# Side-chain swaps in an antibody against a MaoC-like protein

The target was a MaoC-like domain-containing protein from Eubacteriales.

Target sequence: MKYALLQTVEAGASLIPVVKHLNQDKIDMFGVLSGATGSVHVDPVYCANSPFKTTLAHGFLTMAYASEMMELNFGMDWATSGEIEVKFIGQAHPGDTVLTQGTVTKAEERENGLYVECALTVLNQAGGNVMVGTASLIKKK

Starting Fv, with heavy (HC) and light (LC) chains each numbered sequentially: VH: QVQLQQWGAGLLKPSETLSLTCAVYGGSISGYEWSWIRQPPGKGLEWIGEILIERPKNYNPSLKSRVTMSVDTSKNQFSLKVSSVTAADTAVYFCARRDSESYAMAVWGKGTTVTVSS VL: QSVLTQPPSASGTPGQRVSISCSGSSSLSDDSYVWWYQQLPGTAPKLLIFSNNKRPSGVPDRFSGSKSGTSASLAISGLRSEDEADYYCAAFDMSEIMYVFGTGTKVTVL

Co-folded model of the target and the binder:
């Protein structure tokens, strides 16, 4: 039982957040495992000469944190019925702390269970938006 | 280059709704975080909240129940409303844009003085 | 609520160094970024320092910032009469999901 599960699922409820501390080792490991080893993620020398100055976390790594948050709050219902749509609107770098947080925006009874829709964001330690999006699932009774 | 002009009613009675507008010149309102900050007379700065188009608004928890922020993209403007004002809401109100590199409020309006009578 | 505490005042004569502290064990962590703003009388705040110790273009290098854990500092070396202003630190409080300004420091040039 590794899920905390959101206790009250109603519009306005805050999700249990996920906080991650990034470093180059985590970014490199995600790159190797995913096959996404582009220079912007893994090559500090290349990035020092770019507008970014440092390497970047993969967009999918930050999306994985959003999926982790949804699983933490909703358990297997996320795995079986989850949908997510995001925009990558900022960057995360080695040394950043990122906060994934969300709010229930809809909780509507349906034939197959409770339809739940959430707004979500990934923020860095400066309050900068890294990723924004929506997620939905069916919570079975 | 980006400039902010702000306006709104400066004198209110208790229980009225404060309403302020900030117009954006020399840049687009889309793609940036826009903030409101206030400063009571002789006191420090207090962040009220911020808005980014297509994201839930983020408000100071102590004010959240009374604050509404909105964007009008057709006019390139964003707005603040504070309901049920009291004398404690008397302050200079600033609009600001957050910078994408520093994450700071780097561009500020000149401020609008709002006085709530006692 | 989250608070960043600053001394209410600091003073110096022209040419001296003045330091302003900023502390907040609940609002600052090892990973926090600290900003500093200068507010001249009757004006809006102006960004002075970002990311703990970086200066925007146009800010003189006699302004410097530092941060250690839950404490930050602004130093003004070579103090000038035009530096007489209010100074505010700021940070993003991740637990409250809000921006917090310090209590402010009035710098007087004697």
């Amino acid at each position: 039982m590794k899920y905390a599960l959101l206790q009250t699922v109603e519009a306005g409820a805050s999700l249990i957040p996920v906080v991650k501390h990034l470093n180059q080792d985590k970014i490199d490991m995600f790159g190797v495992l995913s096959g996404a080893t582009g220079s912007v993620h893994v090559d500090p020398v290349y990035c020092a000469n770019s507008p970014f100055k440092t390497t970047l976390a993969h967009g999918f790594l930050t999306m994985a944190y959003a999926s982790e948050m949804m699983e933490l709050n909703f358990g297997m219902d996320w795995a079986t019925s989850g949908e997510i749509e995001v925009k990558f609107i900022g960057q995360a770098h080695p040394g950043d702390t990122v906060l994934t947080q969300g709010t229930v925006t809809k909780a509507e009874e349906r034939e197959n269970g409770l339809y739940v829709e959430c707004a979500l964001t990934v923020l860095n330690q400066a309050g900068g938006n890294v990723m924004v999006g929506t997620a939905s699932l069916i919570k079975k009774k | 280059q980006v400039q902010l002009q702000q306006w709104g009613a400066g004198l209110l009675k208790p229980s009225e709704t404060l309403s302020l507008t900030c117009a954006v010149y020399g840049g687009s309102i889309s793609g940036y975080e826009w903030s409101w900050i206030r400063q009571p007379p002789g006191k420090g700065l207090e962040w009220i909240g911020e808005i980014l188009i297509e994201r839930p608004k983020n408000y100071n928890p102590s004010l959240k129940s009374r604050v509404t922020m909105s964007v009008d993209t057709s006019k390139n403007q964003f707005s603040l409303k504070v309901s049920s004002v009291t004398a404690a809401d008397t302050a200079v109100y600033f609009c600001a844009r957050r910078d994408s590199e520093s994450y700071a409020m780097a561009v500020w309006g000149k401020g609008t003085t709002v006085t709530v009578s006692s | 609520q989250s608070v960043l505490t600053q001394p209410p005042s600091a003073s110096g004569t022209p040419g001296q160094r003045v330091s302003i502290s900023c502390s907040g064990s609940s609002s600052l962590s090892d990973d926090s970024y600290v900003w500093w703003y200068q507010q001249l009388p009757g004006t809006a705040p102006k960004l002075l320092i970002f990311s703990n110790n970086k200066r925007p273009s146009g800010v003189p290098d006699r302004f410097s910032g530092s941060k250690s854990g839950t404490s930050a500092s602004l130093a003004i070396s070579g103090l000038r009469s035009e530096d007489e202003a209010d100074y505010y630190c700021a940070a993003f409080d991740m637990s409250e999901i809000m921006y917090v300004f310090g209590t402010g420091t009035k710098v007087t040039v004697l």

Nothing was tested at the bench, so all structures and effects on binding are a model's predictions.

## Variant 1

HC R98L + LC Y99S was predicted to bind worse than the starting design. Both original side chains had hydrogen-bonded to the backbone of target loop residues A126 and G127, and the variant could not be placed reliably. Leucine's side chain cannot make such bonds, and serine was probably too short to reach.

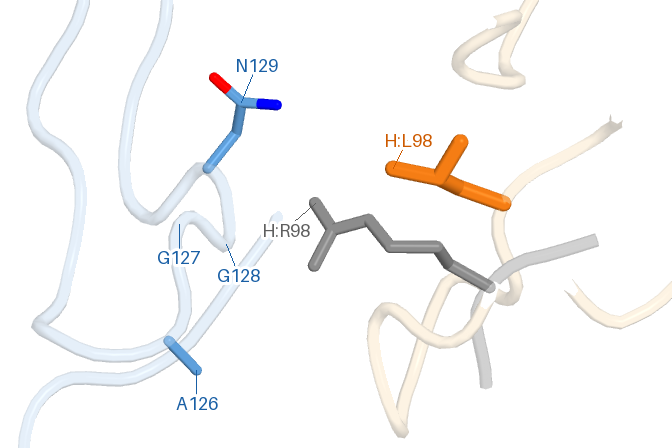
HC R98L beside target A126, G127, G128 and N129, with the old side chain gray, the new one orange and the target blue. Here and below, any dashes link polar atoms that lie close in one sampled model; the text goes by what most predictions agree on, which may be fewer bonds.

## Variant 2

HC R98Y + LC Y33N was predicted to be tolerated, without displacing the start as the running best. HC Y98 made no lasting contact, while LC N33 still lay against target A126. The arginine's backbone bonds seemed dispensable here, perhaps because LC Y99 held the same loop.

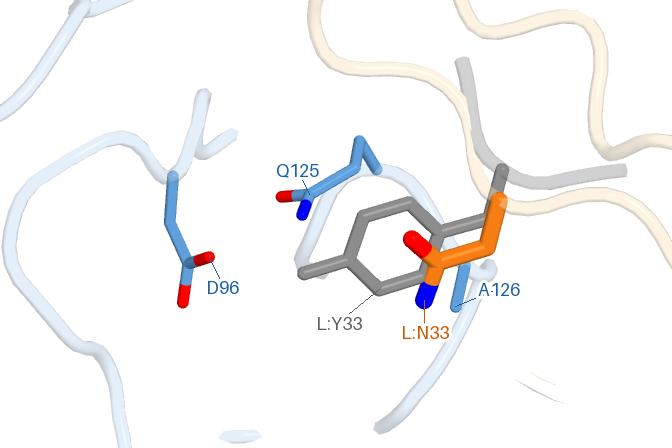
LC Y33N beside target D96, Q125 and A126.

## Variant 3

HC E33L + HC R98S was a far poorer predicted binder, with no dependable binding geometry. HC E33 had hydrogen-bonded to target N129, and HC R98 to the nearby backbone. Since the arginine had been replaceable in variant 2, losing the glutamate may have mattered more, though neither swap was tried alone.

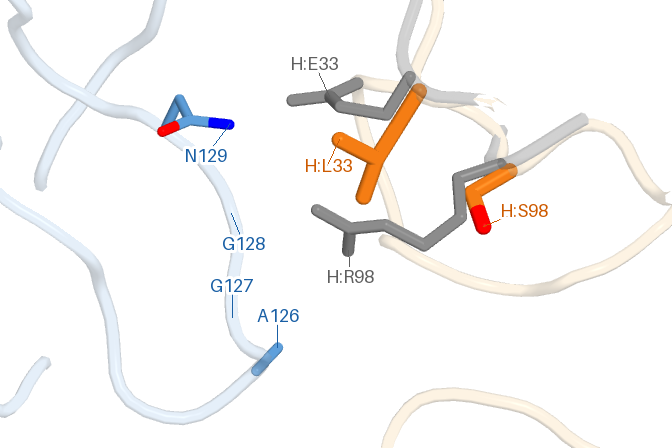
HC E33L + HC R98S, laid onto the earlier design's pose, near target A126, G127 and N129.

## Variant 4

HC L52D + LC D31G left predicted binding about unchanged and was not kept. HC D52 gave up the leucine's packing on target N129. LC G31 lost the aspartate's hydrogen bonds to target H21 and T97 and only grazed Q125. Those contacts apparently contributed little overall.

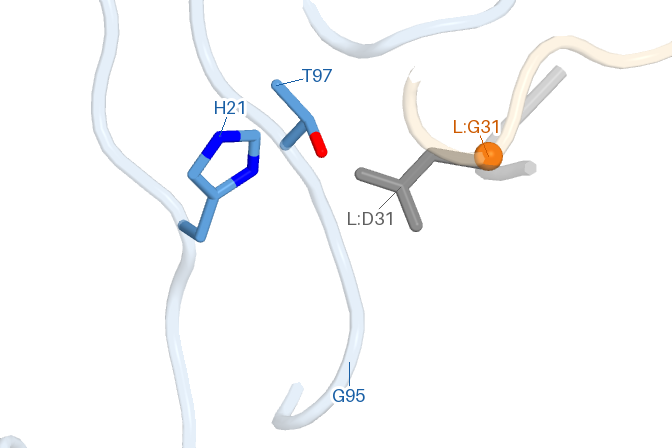
LC D31G beside target H21, G95 and T97.

## Variant 5

HC Y103L + LC Y33F underperformed badly in silico, and its placement was uncertain. HC Y103 had hydrogen-bonded to target N124 while covering A126 and G128, and leucine offers neither a hydroxyl nor a flat ring. That was the likelier cause, since LC F33 preserved the ring that had met target A126.

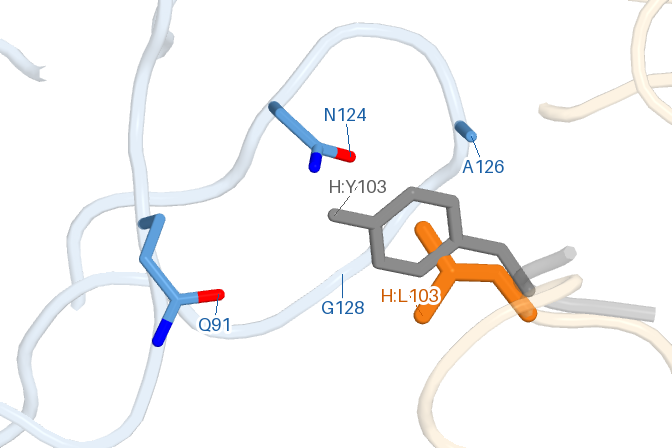
HC Y103L among target Q91, N124, A126 and G128.

## Variant 6

LC Y33I + LC Y99T was predicted to bind about as well as the start, which stayed the running best. LC I33 still touched target A126, but LC T99 lost the tyrosine's backbone bonds. Together with variants 1 and 2, this suggested that the loop could spare either HC R98 or LC Y99 more easily than both.

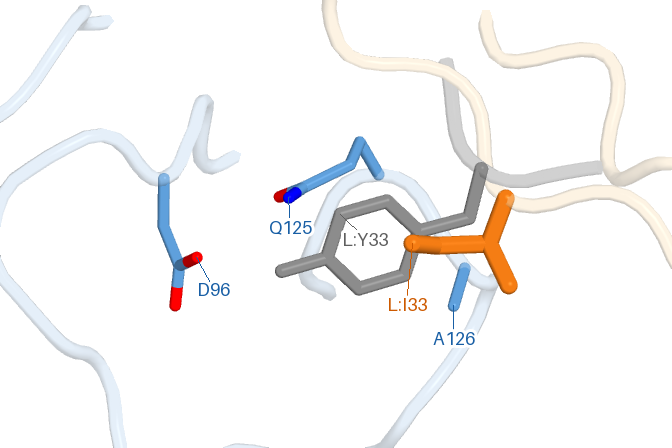
LC Y33I near target D96, Q125 and A126.

## Variant 7

HC R55L + LC F92N was predicted to be severely damaging, and no trustworthy complex emerged. HC R55 had rested on target V132, and LC F92 on target Q125, A126 and G127. Leucine should suit a valine neighbour, so the small, polar replacement for the ring was the stronger suspect.

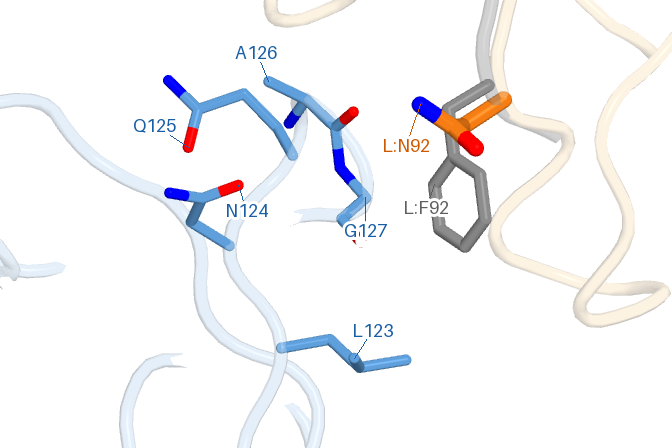
LC F92N beside the target stretch from L123 to G127.

## Variant 8

LC Y33R + LC F92Y roughly matched the running best in silico and was not carried forward. LC R33 traded packing on target A126 for a salt bridge with D96, while LC Y92 kept target A126 and G127 but lost Q125. Elsewhere, LC D31 gained a backbone hydrogen bond to target Q125, and LC Y99 lost its bond to target A126. Gains and losses may have cancelled.

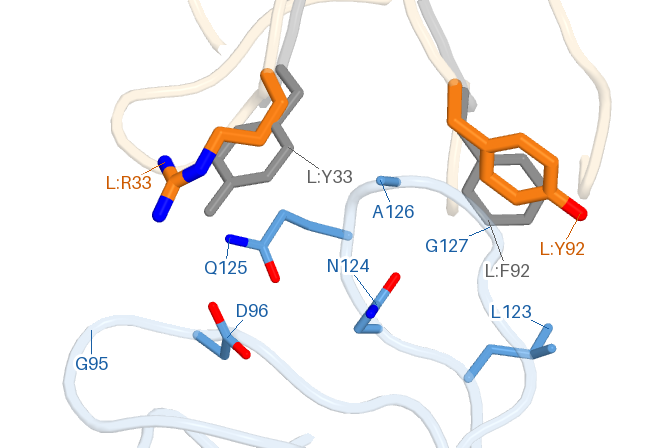
LC Y33R + LC F92Y near target D96, Q125, A126 and G127.

## Variant 9

HC R55N + LC F92S was predicted to bind far worse, and its position on the target was unresolved. As in variant 7, the side chains covering target V132 and Q125 to G127 changed together. Serine probably could not replace the broad surface that phenylalanine had laid against the loop.

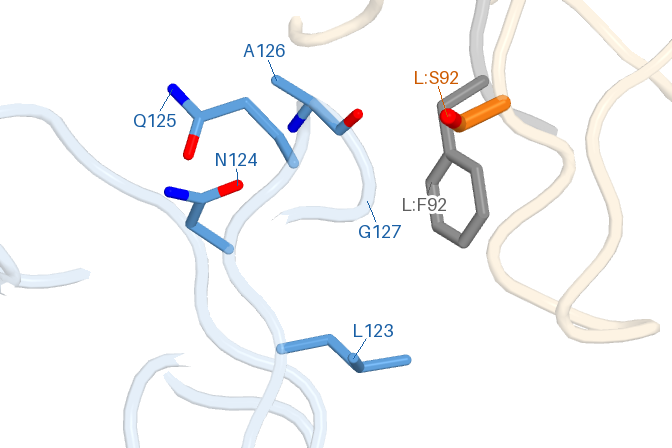
LC F92S beside target Q125, A126 and G127.

## Variant 10

HC Y103Q + LC I97M made a much poorer predicted binder that could not be positioned with confidence. Methionine might plausibly mimic the isoleucine's packing on target L99 and Q101. Glutamine can hydrogen-bond but lacks the ring that had covered target A126 and G128, so suspicion again fell on losing HC Y103.

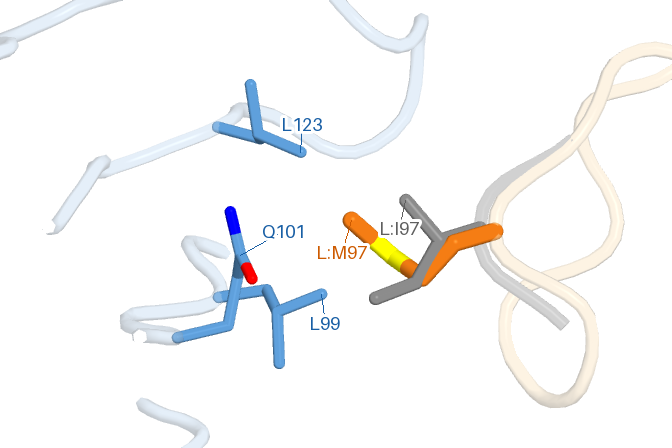
LC I97M, laid onto the earlier design's pose, near target L99, Q101 and L123.

## Variant 11

LC Y33Q + LC Y99D was predicted to be highly damaging, leaving no reliable structure to inspect. Both tyrosines had touched target A126, but LC position 33 had accepted varied replacements. Because threonine had been tolerated at LC position 99, aspartate's charge was a plausible culprit, as it would repel backbone carbonyl oxygens.

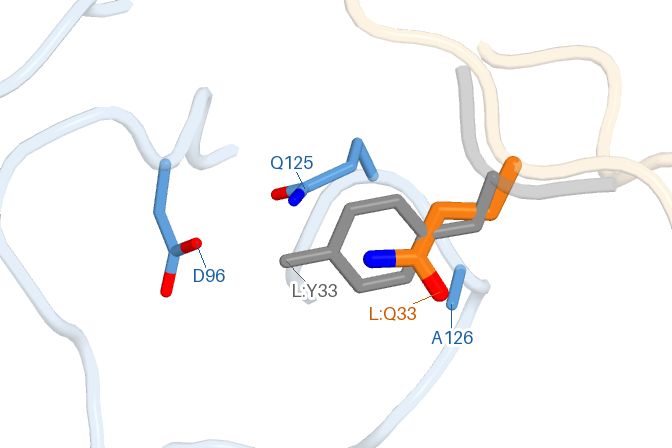
LC Y33Q beside target D96, Q125 and A126.

## Variant 12

HC R55E + LC I97P outperformed the start in silico and became the running best. HC E55 kept the packing on target V132 and added a salt bridge with K87, a lysine that arginine may have repelled. LC P97 retained target L99 but lost Q101, so the charge reversal looked the likelier source of the gain.

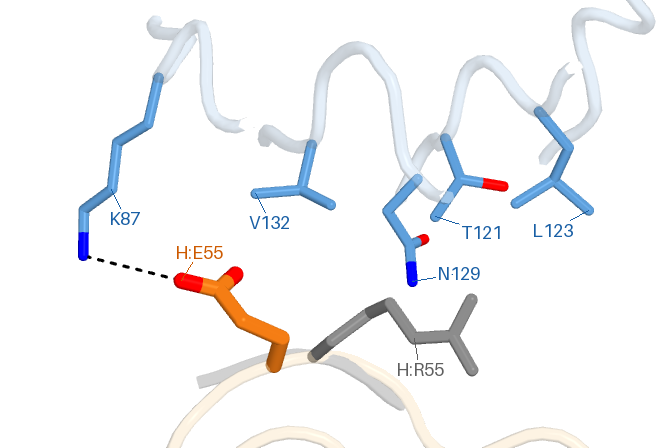
HC R55E near target K87, N129 and V132.

## Variant 13

LC F92Y + LC P97Q was predicted to bind worse than variant 12. LC Q97 kept target L99 and gained packing and a hydrogen bond at Q101. LC Y92, however, lost target L123 and Q125, retaining only A126 and G127. The lost packing may have outweighed the new bond, although tyrosine had been tolerated here in variant 8.

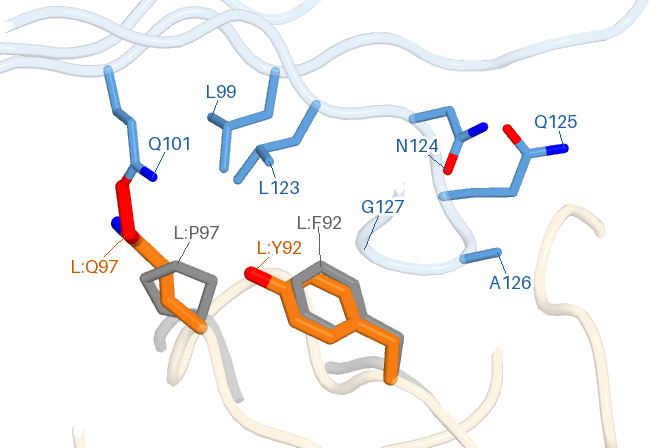
LC F92Y + LC P97Q near target L99, Q101, L123 and Q125.

## Variant 14

HC N58L + LC Y99R was predicted to be advantageous and replaced variant 12 as the running best. HC L58 packed against target L123, where asparagine had made no stable contact. LC R99 hydrogen-bonded to the backbone of target A126 and G127, whereas the tyrosine had by then reached only A126.

Hydrophobic packing and arginine's long, flexible donor group could each have helped. The gain came despite HC R98 losing its bond to target A126, and LC D31 losing its bond to target H21 and its packing on T97.

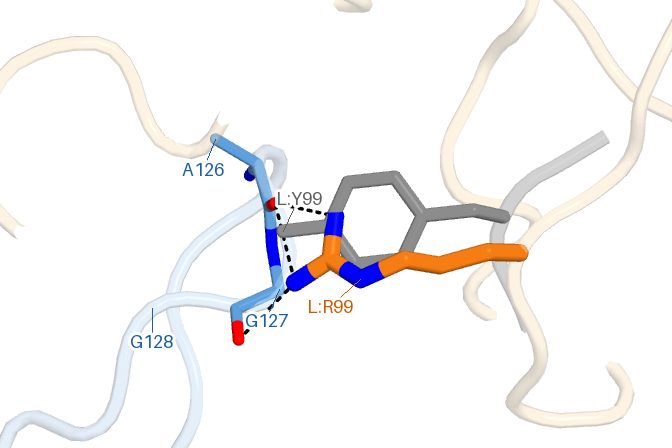
LC Y99R beside target A126, G127 and G128.

## Variant 15

HC E55A + LC P97I was a better predicted binder than variant 14 and became the running best. HC E55 had by then only brushed target V132, with no salt bridge evident, whereas alanine packed against that valine. The restored LC I97 reached target Q101 as well as L99. Nearby, HC L52 gained target N129, and HC P56 exchanged target V132 for Q101. Closer nonpolar packing probably explained the gain.

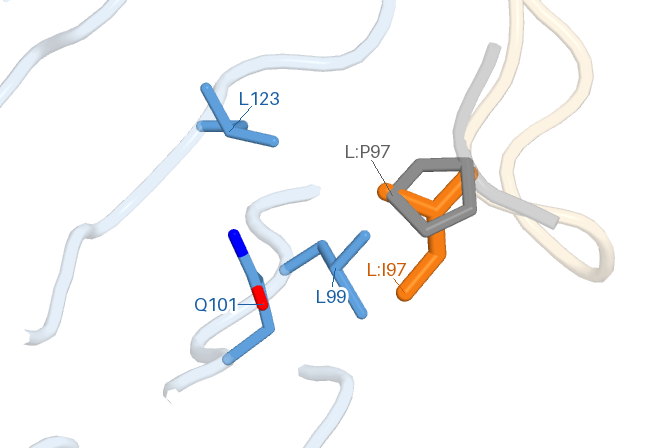
LC P97I beside target L99, Q101 and L123.

## Variant 16

HC P56F + LC M94N underperformed variant 15 by a wide margin in silico. HC F56 kept the proline's contacts and added target G102, but its neighbours rearranged, gaining some contacts while HC L52 left target N129 and HC A55 left target V132. LC N94 merely skimmed target T97, L99 and Q125, where methionine had packed. A distorted HC loop, lost LC packing or both could have been responsible.

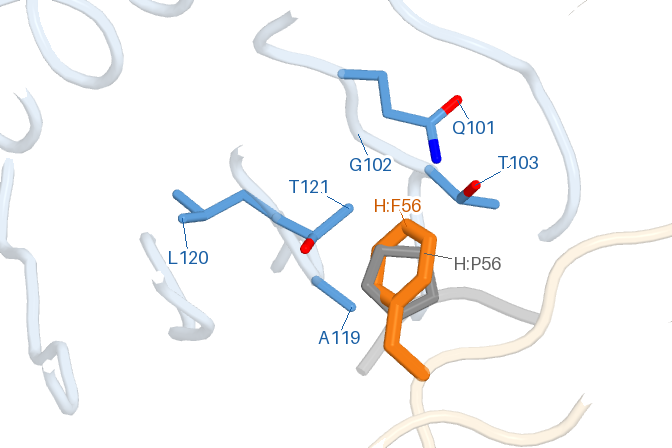
HC P56F among target Q101, G102, A119, L120 and T121.

## Variant 17

HC R98Y + LC F92K was predicted to bind far worse than variant 15 and gave no credible complex. HC R98 had bonded to the backbone of target G127, and LC F92 had covered target A126 and G127. HC R98Y had been tolerated in variant 2, albeit in another background, which pointed to the charged lysine replacing the ring.

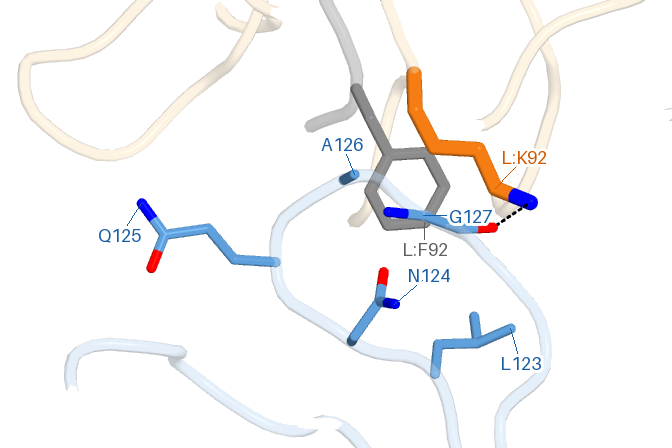
LC F92K beside the target stretch from L123 to G127.

## The best design and what the target wants

Variant 15 was the best overall and was predicted to bind far better than the start. Its net changes were HC R55A + HC N58L + LC Y99R.

Final sequence: VH: QVQLQQWGAGLLKPSETLSLTCAVYGGSISGYEWSWIRQPPGKGLEWIGEILIEAPKLYNPSLKSRVTMSVDTSKNQFSLKVSSVTAADTAVYFCARRDSESYAMAVWGKGTTVTVSS VL: QSVLTQPPSASGTPGQRVSISCSGSSSLSDDSYVWWYQQLPGTAPKLLIFSNNKRPSGVPDRFSGSKSGTSASLAISGLRSEDEADYYCAAFDMSEIMRVFGTGTKVTVL

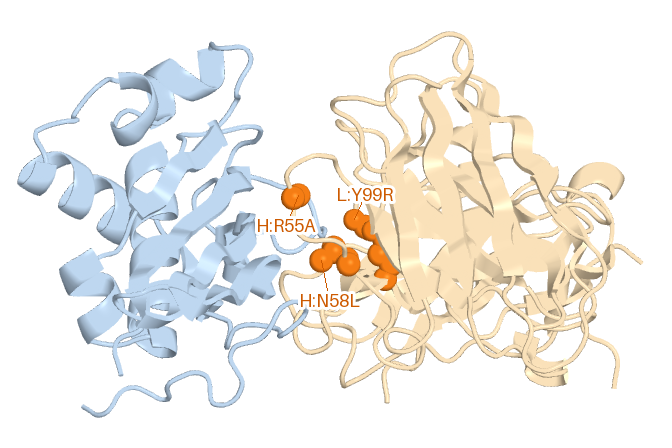
The whole final complex, with the target pale blue, the binder pale orange and side chains that differ from the start as orange spheres.

The confidently modelled interface centred on the target loop from N124 to N129. The predictions favored aromatic rings against it, especially HC Y103 and LC F92, along with long hydrogen-bond donors at HC 98 and LC 99 for its backbone and HC E33 for target N129. Because swaps came in pairs, these individual preferences remain inferences.

Around that loop, the predictions favored nonpolar side chains: leucine at HC 58 near target L123 (a contact seen in variant 14 but not evident in the final model), alanine at HC 55 against target V132, proline at HC 56, and LC M94 and I97 over target L99. Glutamate also appeared acceptable at HC 55, although HC E54 supplied the final salt bridge to target K87. LC 31, LC 33 and HC 52 seemed more permissive.

The predictions argued against removing the rings at HC 103 or LC 92, shortening both backbone donors together, placing an acid at LC 99, or combining a bulky HC 56 with a small, polar LC 94.